Substitutions in a minibinder against a plastocyanin-like domain

The target is the plastocyanin-like domain of a probable nitrite reductase-hydroxylamine oxidoreductase fusion protein from Kuenenia stuttgartiensis.

Target sequence: VPGPVIKVREGTKVKILFRNKLTVPASIHPHGVKYTTANVGVNIAGNPASIVAPGDSRIFEWDTAGTPGTWFYHSYVFERGGEEGLSRGLWGALIVEP

Starting binder sequence: GRLDIEVRQIGEDRVEVDINGKTFTAPEEQANELIENLLLPYKTVSIEFELMLENDLILPITRIRATDD

The predicted pose of the binder on its target:
Amino acid sequence: VPGPVIKVREGTKVKILFRNKLTVPASIHPHGVKYTTANVGVNIAGNPASIVAPGDSRIFEWDTAGTPGTWFYHSYVFERGGEEGLSRGLWGALIVEP
Amino acid sequence: GRLDIEVRQIGEDRVEVDINGKTFTAPEEQANELIENLLLPYKTVSIEFELMLENDLILPITRIRATDD
Repeated sequence: VPGPVIKVREGTKVKILFRNKLTVPASIHPHGVKYTTANVGVNIAGNPASIVAPGDSRIFEWDTAGTPGTWFYHSYVFERGGEEGLSRGLWGALIVEP
Repeated sequence: GRLDIEVRQIGEDRVEVDINGKTFTAPEEQANELIENLLLPYKTVSIEFELMLENDLILPITRIRATDD
């Protein structure tokens, strides 16, 4: 399901409150911008803390300084190993203007 | 200044959009074109994504708050 286009100038603070009202774990992940490991939103070894449990919420912070470009963001929904979540979840354009 | 936006899916390709209390409906693509340029003047953009399951579909609700301070 497409989400909104997020278009900001580089250096804009982007904060995401992600509310998981599903019955499975989920997260959100950006491409192109900077983020700490705690804000990566990918279920890979060494980073389970960036995954949001069913019924929980989490703030993700994305750093747009120095990252101009046309990028995108998407959710993960971890029903059957995570890969199916890309096709069923949220995705959208993330545009960072110089 | 301050900008508040809420987007809610209301049909197959349609959304209901509320911008600072003024509500309209539009095709999703047209709503995105309007919204995408509104955020540029602001220094802080806070977005709430709420993912829920409805009739076996994942339906997001999006709330955006943009401020210049």

Every structure and binding outcome described here comes from computation rather than experiment.

Q: Step 1 makes E28R and E36D in the binder's helix, E48I in its fourth strand and P60F in its fifth. What happens?

A: The variant ranks worse than the starting design, which remains the working design. Asp36 and Ile48 keep their predecessors' packing but lose the salt bridges to target Lys7 and Arg19, respectively. Arg28 only grazes target Pro2, where Glu28 packed. Phe60 keeps target Leu90 and trades Val1 for Pro2, Gly3 and Pro4. The lost charge pairs are a plausible cost, though no single substitution can be blamed.

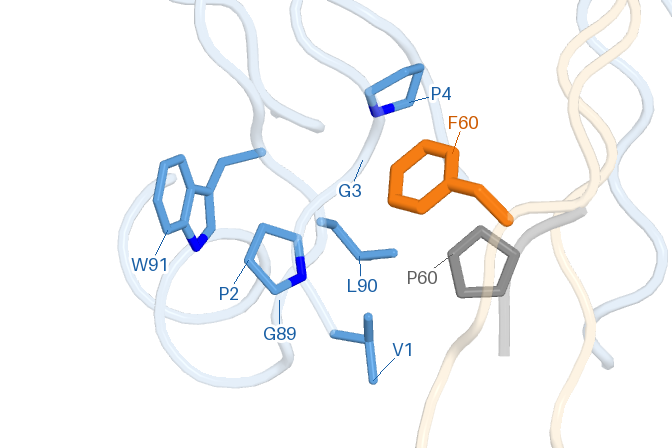
P60F is shown near target Val1, Pro2, Gly3, Pro4 and Leu90, with the old side chain gray, the new one orange and target residues blue. Throughout, dashed lines are the polar contacts of just the one model drawn; the text goes by what most predictions agree on, which may be fewer bonds.

Q: Step 2 makes F49S in the fourth strand. How does it fare?

A: It is predicted to be severely damaging and is dropped. Binder Phe49 packs against target Pro4, Ile16, Ile28, Tyr73 and Leu90, while its backbone hydrogen-bonds with Leu17 and Arg19. With serine, no reliable bound arrangement emerges. A small polar side chain probably leaves this hydrophobic pocket unfilled, and backbone pairing seems unable to compensate.

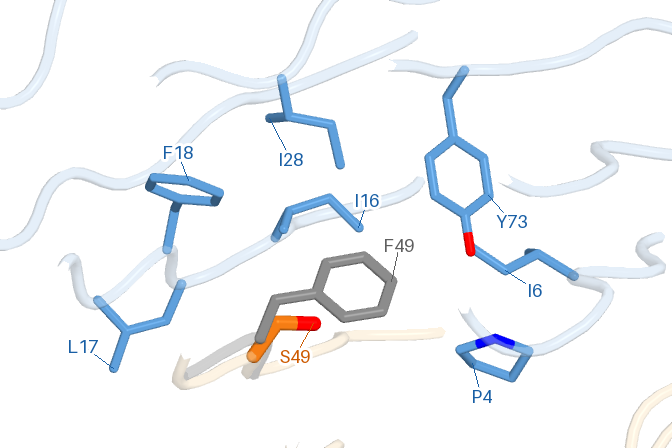
F49S is shown with target Pro4, Ile6, Ile16, Phe18, Ile28 and Tyr73.

Q: Step 3 makes P60L in the fifth strand. What is the effect?

A: It is predicted to stabilize the complex, and P60L enters the working design. Leu60 packs against target Val1 and Leu90, as proline did. Binder Ile58 gains target Val1 and loses Val77, while binder Asp56 loses its backbone hydrogen bond to target Arg88. These exchanges do not clearly explain the gain. Leucine may fit the nonpolar patch better, or suit a strand better than proline, which has no backbone NH.

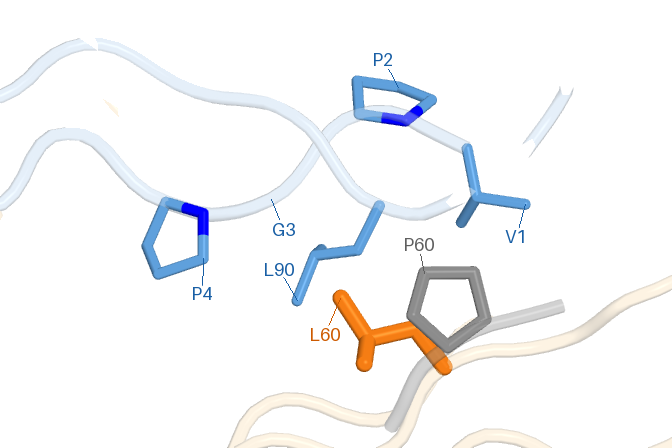
P60L is shown with target Val1, Pro2, Gly3, Pro4 and Leu90.

Q: Step 4 makes A26V in the third strand. How does it compare?

A: It ranks about the same and is not kept. Neither alanine nor valine makes lasting contact with the target. Elsewhere, binder Asn32 gains packing on target Pro4 and Val5 and a hydrogen bond to the Val5 backbone, while binder Glu36 loses its packing on target Lys7, with no net benefit.

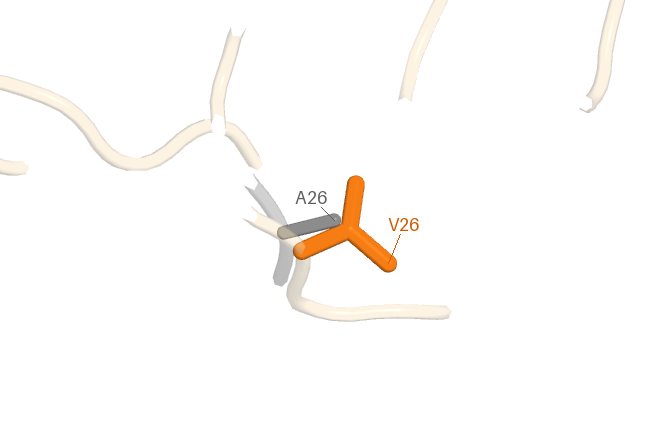
A26V is shown, with no target residue near enough to draw.

Q: Step 5 combines Y42N, in the loop after the helix, with K43Y, S46Q and L53Q in the fourth strand. What results?

A: The set is predicted to destabilize the complex greatly and is discarded. Binder Tyr42 and Lys43 used their backbones to hydrogen-bond with target Thr12 and Lys13. Binder Ser46 only brushed target Lys15, and Leu53 brushed Lys21 and Leu22. The variant cannot be placed on the target with confidence. These side chains may help shape the binder's own strand, but the contacts identify no culprit.

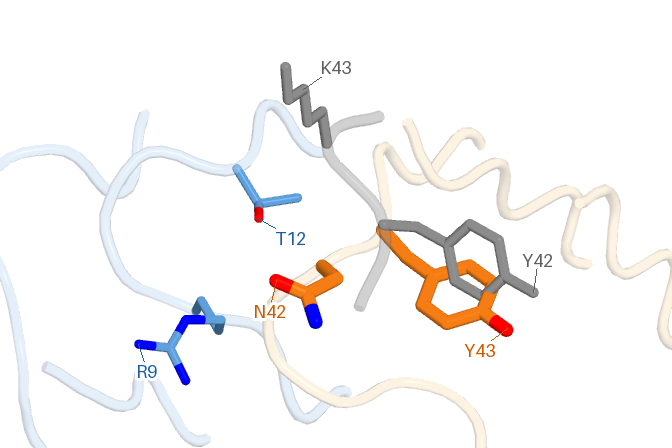
K43Y and Y42N are shown near target Arg9 and Thr12, with the variant laid onto the earlier design's pose.

Q: Step 6 makes L39Q in the helix. Where does it rank?

A: It ranks far worse, so Leu39 stays. Leucine hardly touched target Lys7, whereas glutamine hydrogen-bonds to the backbone of target Val5. Binder Val45 gains packing on target Val8, and binder Glu50 loses a salt bridge to target Lys21. These shifts do not readily explain so large a drop. Perhaps leucine supports the binder's hydrophobic core, a role a new hydrogen bond would not replace.

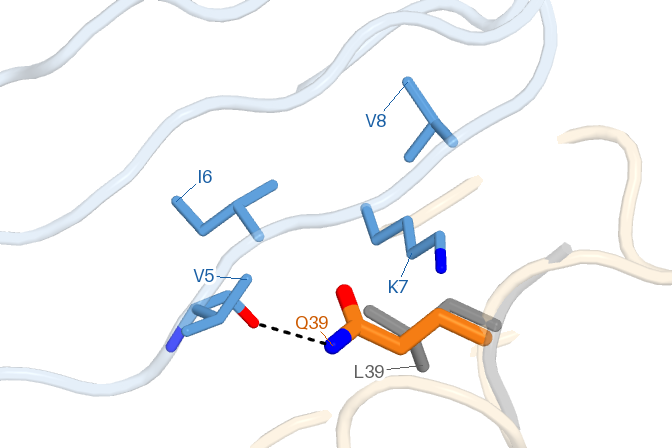
L39Q is shown with target Val5, Ile6, Lys7 and Val8.

Q: Step 7 makes M52Y in the fourth strand. What follows?

A: It is predicted to be tolerated, with no clear gain, and is set aside. Methionine only skimmed target Lys21 and Leu22. Tyrosine packs against Lys21, as aromatic rings often do along a lysine's hydrocarbon chain, and binder Ile58 gains packing on target Arg88. The added contact is evidently too little to matter alone.

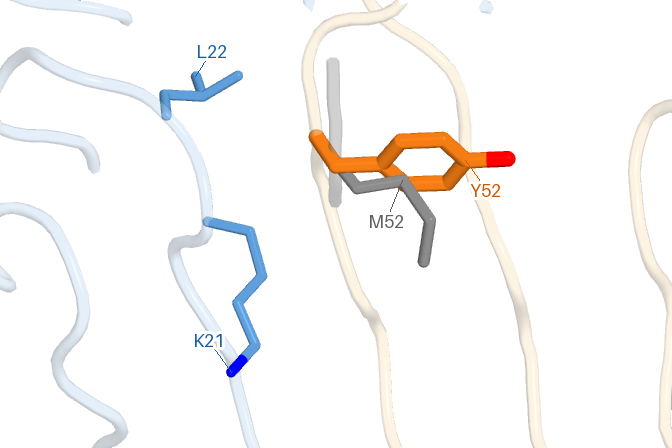
M52Y is shown with target Lys21 and Leu22.

Q: Step 8 combines Y42N in the loop, F49E and L51I in the fourth strand, and L60E in the fifth. How do they fare?

A: They are predicted to be severely damaging, and none is kept. No dependable model of the complex results. Glutamates replace both binder Phe49, which filled the target's hydrophobic pocket, and Leu60, which lay on target Val1 and Leu90. Binder Leu51 had packed on target Phe18 and Leu22, and the Tyr42 backbone had bonded to target Thr12. Putting charges against nonpolar surfaces is a likely cause, consistent with step 2, though the substitutions are not separated.

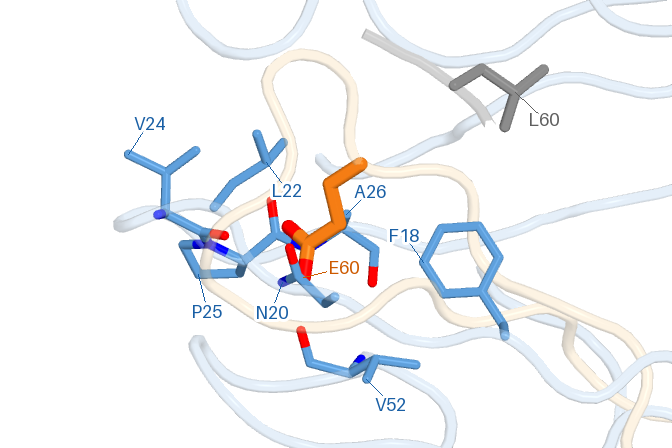
L60E is shown with target Phe18, Asn20, Leu22 and neighbors, with the variant laid onto the earlier design's pose.

Q: Step 9 combines A26V in the third strand, E28I in the helix, and S46T and M52Y in the fourth strand. What happens?

A: The combination is predicted to be advantageous, and all four substitutions join P60L in the working design. Val26 stays clear of the target, while Ile28 and Thr46 only graze target Pro2 and Lys15, like their predecessors. Tyr52 packs on target Lys21, and binder Asn32 gains the contacts seen in step 4. Binder Glu36 loses packing on target Lys7, and Glu50 loses its salt bridge to Lys21.

A26V and M52Y were each neutral alone, so the gain may come from the other two or from the combination. Threonine and valine favor strands and might steady the binder, but the contacts do not settle the matter.

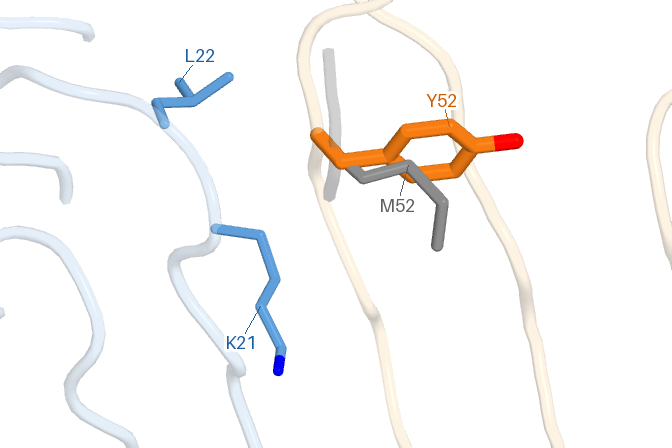
M52Y is shown beside target Lys21 and Leu22.

Q: Step 10 makes L34M in the helix. What is the outcome?

A: The ranking hardly moves, and Leu34 stays. Neither side chain engages the target consistently, and both are hydrophobic and similar in size. Binder Glu36 regains packing on target Lys7 without apparent benefit.

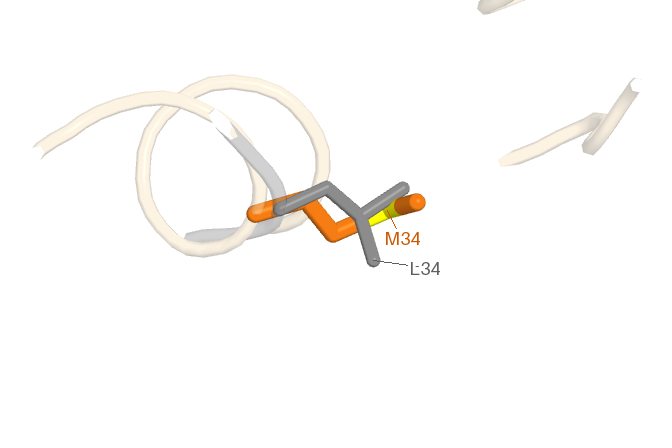
L34M is shown, with no target residue close enough to appear.

Q: Step 11 makes L40F in the helix, E48R and F49L in the fourth strand, and I58Q in the fifth. How does the variant compare?

A: It ranks worse and is dropped. Phe40 keeps leucine's packing on target Lys7, Val8 and Glu97. Arg48 replaces a salt bridge to target Arg19 with a nearby like charge, although binder Glu50 now pairs with Arg19 and Lys21. Leu49 keeps the backbone bonds and target Pro4 and Ile16, but no longer reaches Ile28, Tyr73 or Leu90. Gln58 gives up isoleucine's packing on target Val1, Leu22 and Arg88. Binder Asn32 and Asn37 also lose hydrogen bonds to target Val5 and Lys7. Repulsion and thinner packing may both contribute.

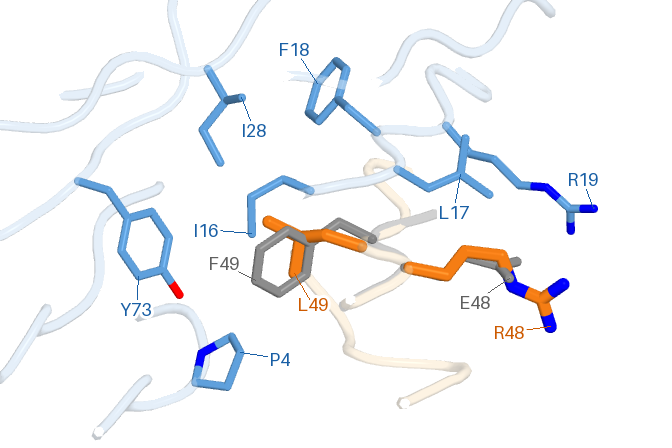
F49L and E48R are shown with target Pro4, Ile16, Leu17, Arg19, Ile28 and Tyr73.

Q: Step 12 makes L57R in the fifth strand. What does it do?

A: It is predicted to leave the complex about as stable and is not adopted. Neither residue has a persistent target contact, which may be why a charge is tolerated. Binder Arg63 comes near the like-charged target Arg19 without evident cost.

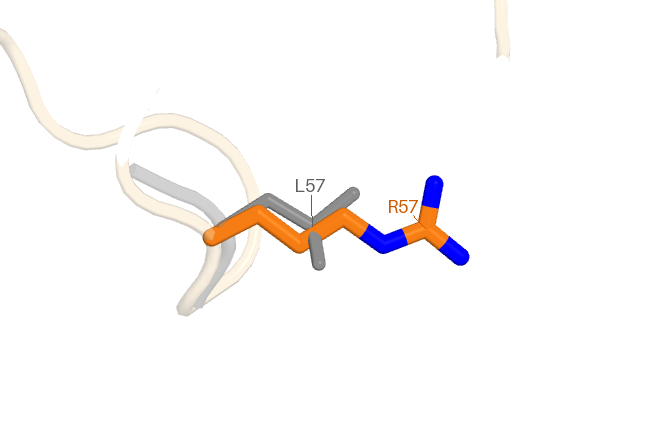
L57R is shown, with no target residue within drawing range.

Q: Step 13 makes I47D in the fourth strand. How does it fare?

A: It is predicted to destabilize the complex severely, so Ile47 stays. Isoleucine packs on target Ile6 and Ile16, and its backbone hydrogen-bonds with Lys15 and Leu17. Aspartate yields no trustworthy bound structure. It would probably bury a charge among hydrophobic side chains, and it is also a poor strand former.

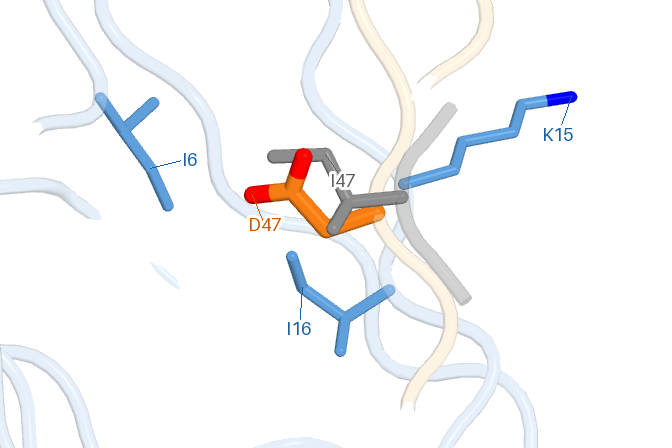
I47D is shown with target Ile6, Lys15 and Ile16, with the variant laid onto the earlier design's pose.

Q: Step 14 makes E36W in the helix and I47Y, E50Y and L51W in the fourth strand. What results?

A: This variant ranks far worse and is discarded. Trp36 leaves target Val5 for Lys7, Val8, Arg9 and Glu97. Tyr47 trades target Ile16 for Pro4, and Tyr50 packs on target Arg19 and Lys21 as glutamate did. Trp51 adds packing on target Gly3, Ile28 and Leu90 and a hydrogen bond to the Val1 backbone, but loses its backbone bond with Arg19. Binder Asn32 and Asn37 lose their hydrogen bonds to the target too. The bulky rings may gain contact at the expense of strand pairing and helix placement.

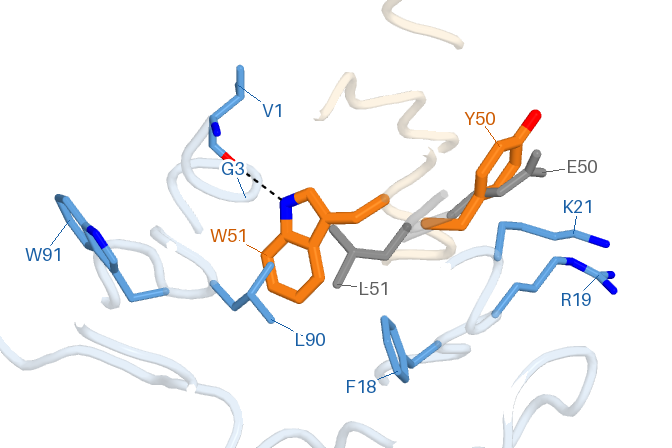
L51W and E50Y are shown with target Val1, Gly3, Phe18, Arg19, Lys21 and Leu90.

Q: Step 15 makes D56G in the loop before the fifth strand. What is the effect?

A: It is predicted to be tolerated but offers no advantage, and Asp56 stays. Both residues make only glancing contact with target Arg88, so the aspartate's charge appears to contribute little.

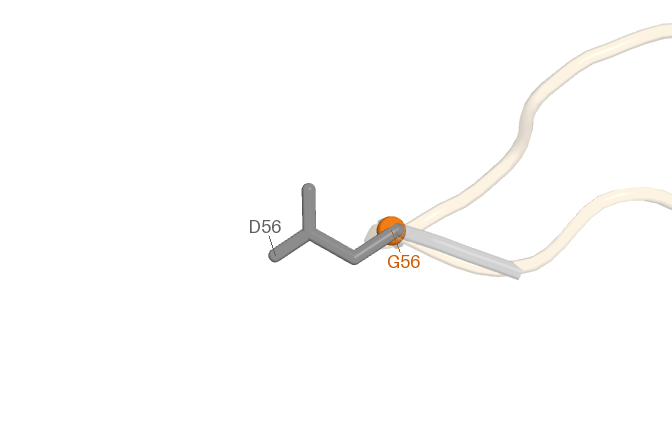
D56G is shown, with no target residue near enough to include.

Q: Step 16 makes T25I in the third strand, N37D in the helix, L57E in the fifth strand and D69N at the C-terminus. Where does it rank?

A: It ranks about level with the working design, which is unchanged. Asp37 turns a hydrogen bond with target Lys7 into a salt bridge. Glu57 just brushes target Arg88, and binder positions 25 and 69 stay out of steady contact. Binder Glu36 and Leu53 gain packing on target Lys7 and Leu22, respectively. The new charge pair may gain little because water competes for both partners.

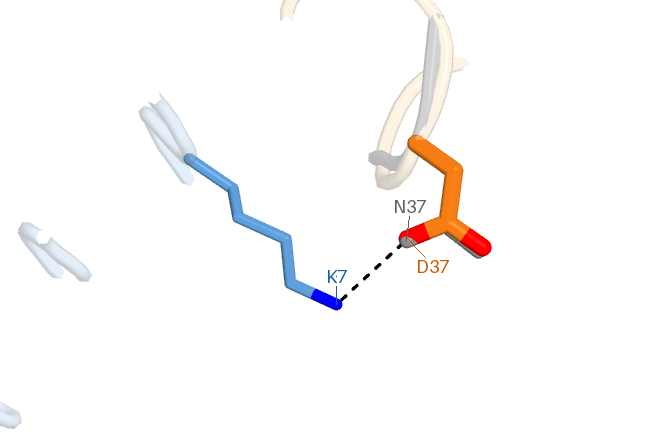
N37D is shown with target Lys7.

Q: Step 17 makes L39D and L40P in the helix and K43S and E50R in the fourth strand. What happens?

A: The set is predicted to be severely damaging and is dropped. No credible bound arrangement is found. Binder Leu39 lightly touched target Lys7 and Val8, and Leu40 packed on both and on Glu97. The binder's Lys43 backbone paired with target Lys13, and Glu50 lay against target Arg19 and Lys21. Proline could distort the helix, and arginine would face positive charges. Aspartate also repeats the polar replacement of Leu39 that fared badly in step 6. Any of these could contribute.

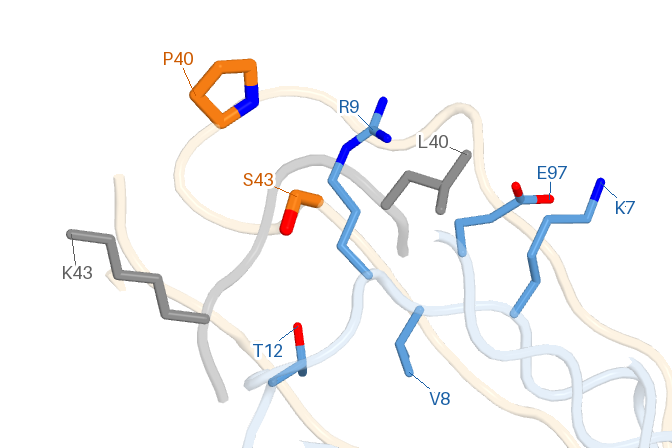
L40P and K43S are shown with target Lys7, Val8, Arg9, Thr12 and Glu97, with the variant laid onto the earlier design's pose.

The best design overall comes from step 9 and carries A26V, E28I, S46T, M52Y and P60L. It ranks far better than the start, and its interface is predicted with confidence.

Final binder sequence: GRLDIEVRQIGEDRVEVDINGKTFTVPIEQANELIENLLLPYKTVTIEFELYLENDLILLITRIRATDD

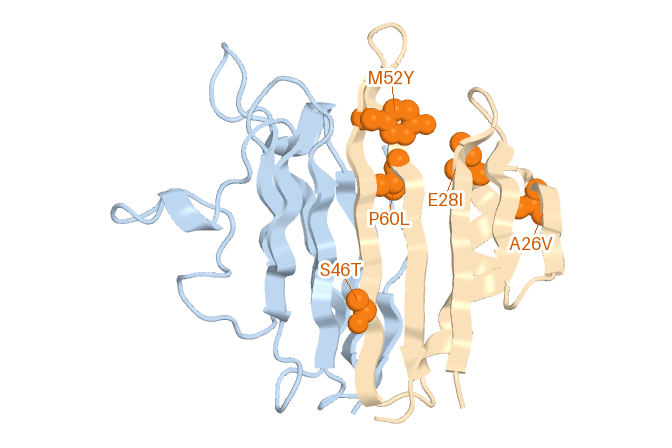
The whole final complex is shown with the target pale blue, the binder pale orange and side chains that differ from the start as orange spheres.

For this target, the predictions favor a binder strand, residues 43 to 51, that pairs backbone to backbone with target Lys13 through Lys21. Its key side chains are hydrophobic: isoleucine at 47 against target Ile6 and Ile16, phenylalanine at 49 in the pocket lined by Pro4, Ile16, Ile28, Tyr73 and Leu90, and leucine at 51 against Phe18 and Leu22. Leucine is favored over proline at binder position 60, where it joins Ile58 in covering target Val1.

With less direct evidence, the predictions favor glutamates at binder positions 48 and 50, facing target Arg19 and Lys21, and a helix that presents Asn32 to target Val5 and Asn37 and Leu40 to Lys7. Binder Leu39 is worth keeping despite its slight contact.

The predictions weigh against polar or charged residues at binder positions 39, 47 and 49. Combined substitutions also caution against positive charge facing target Arg19, proline in the helix, and several bulky aromatics added together along the paired strand.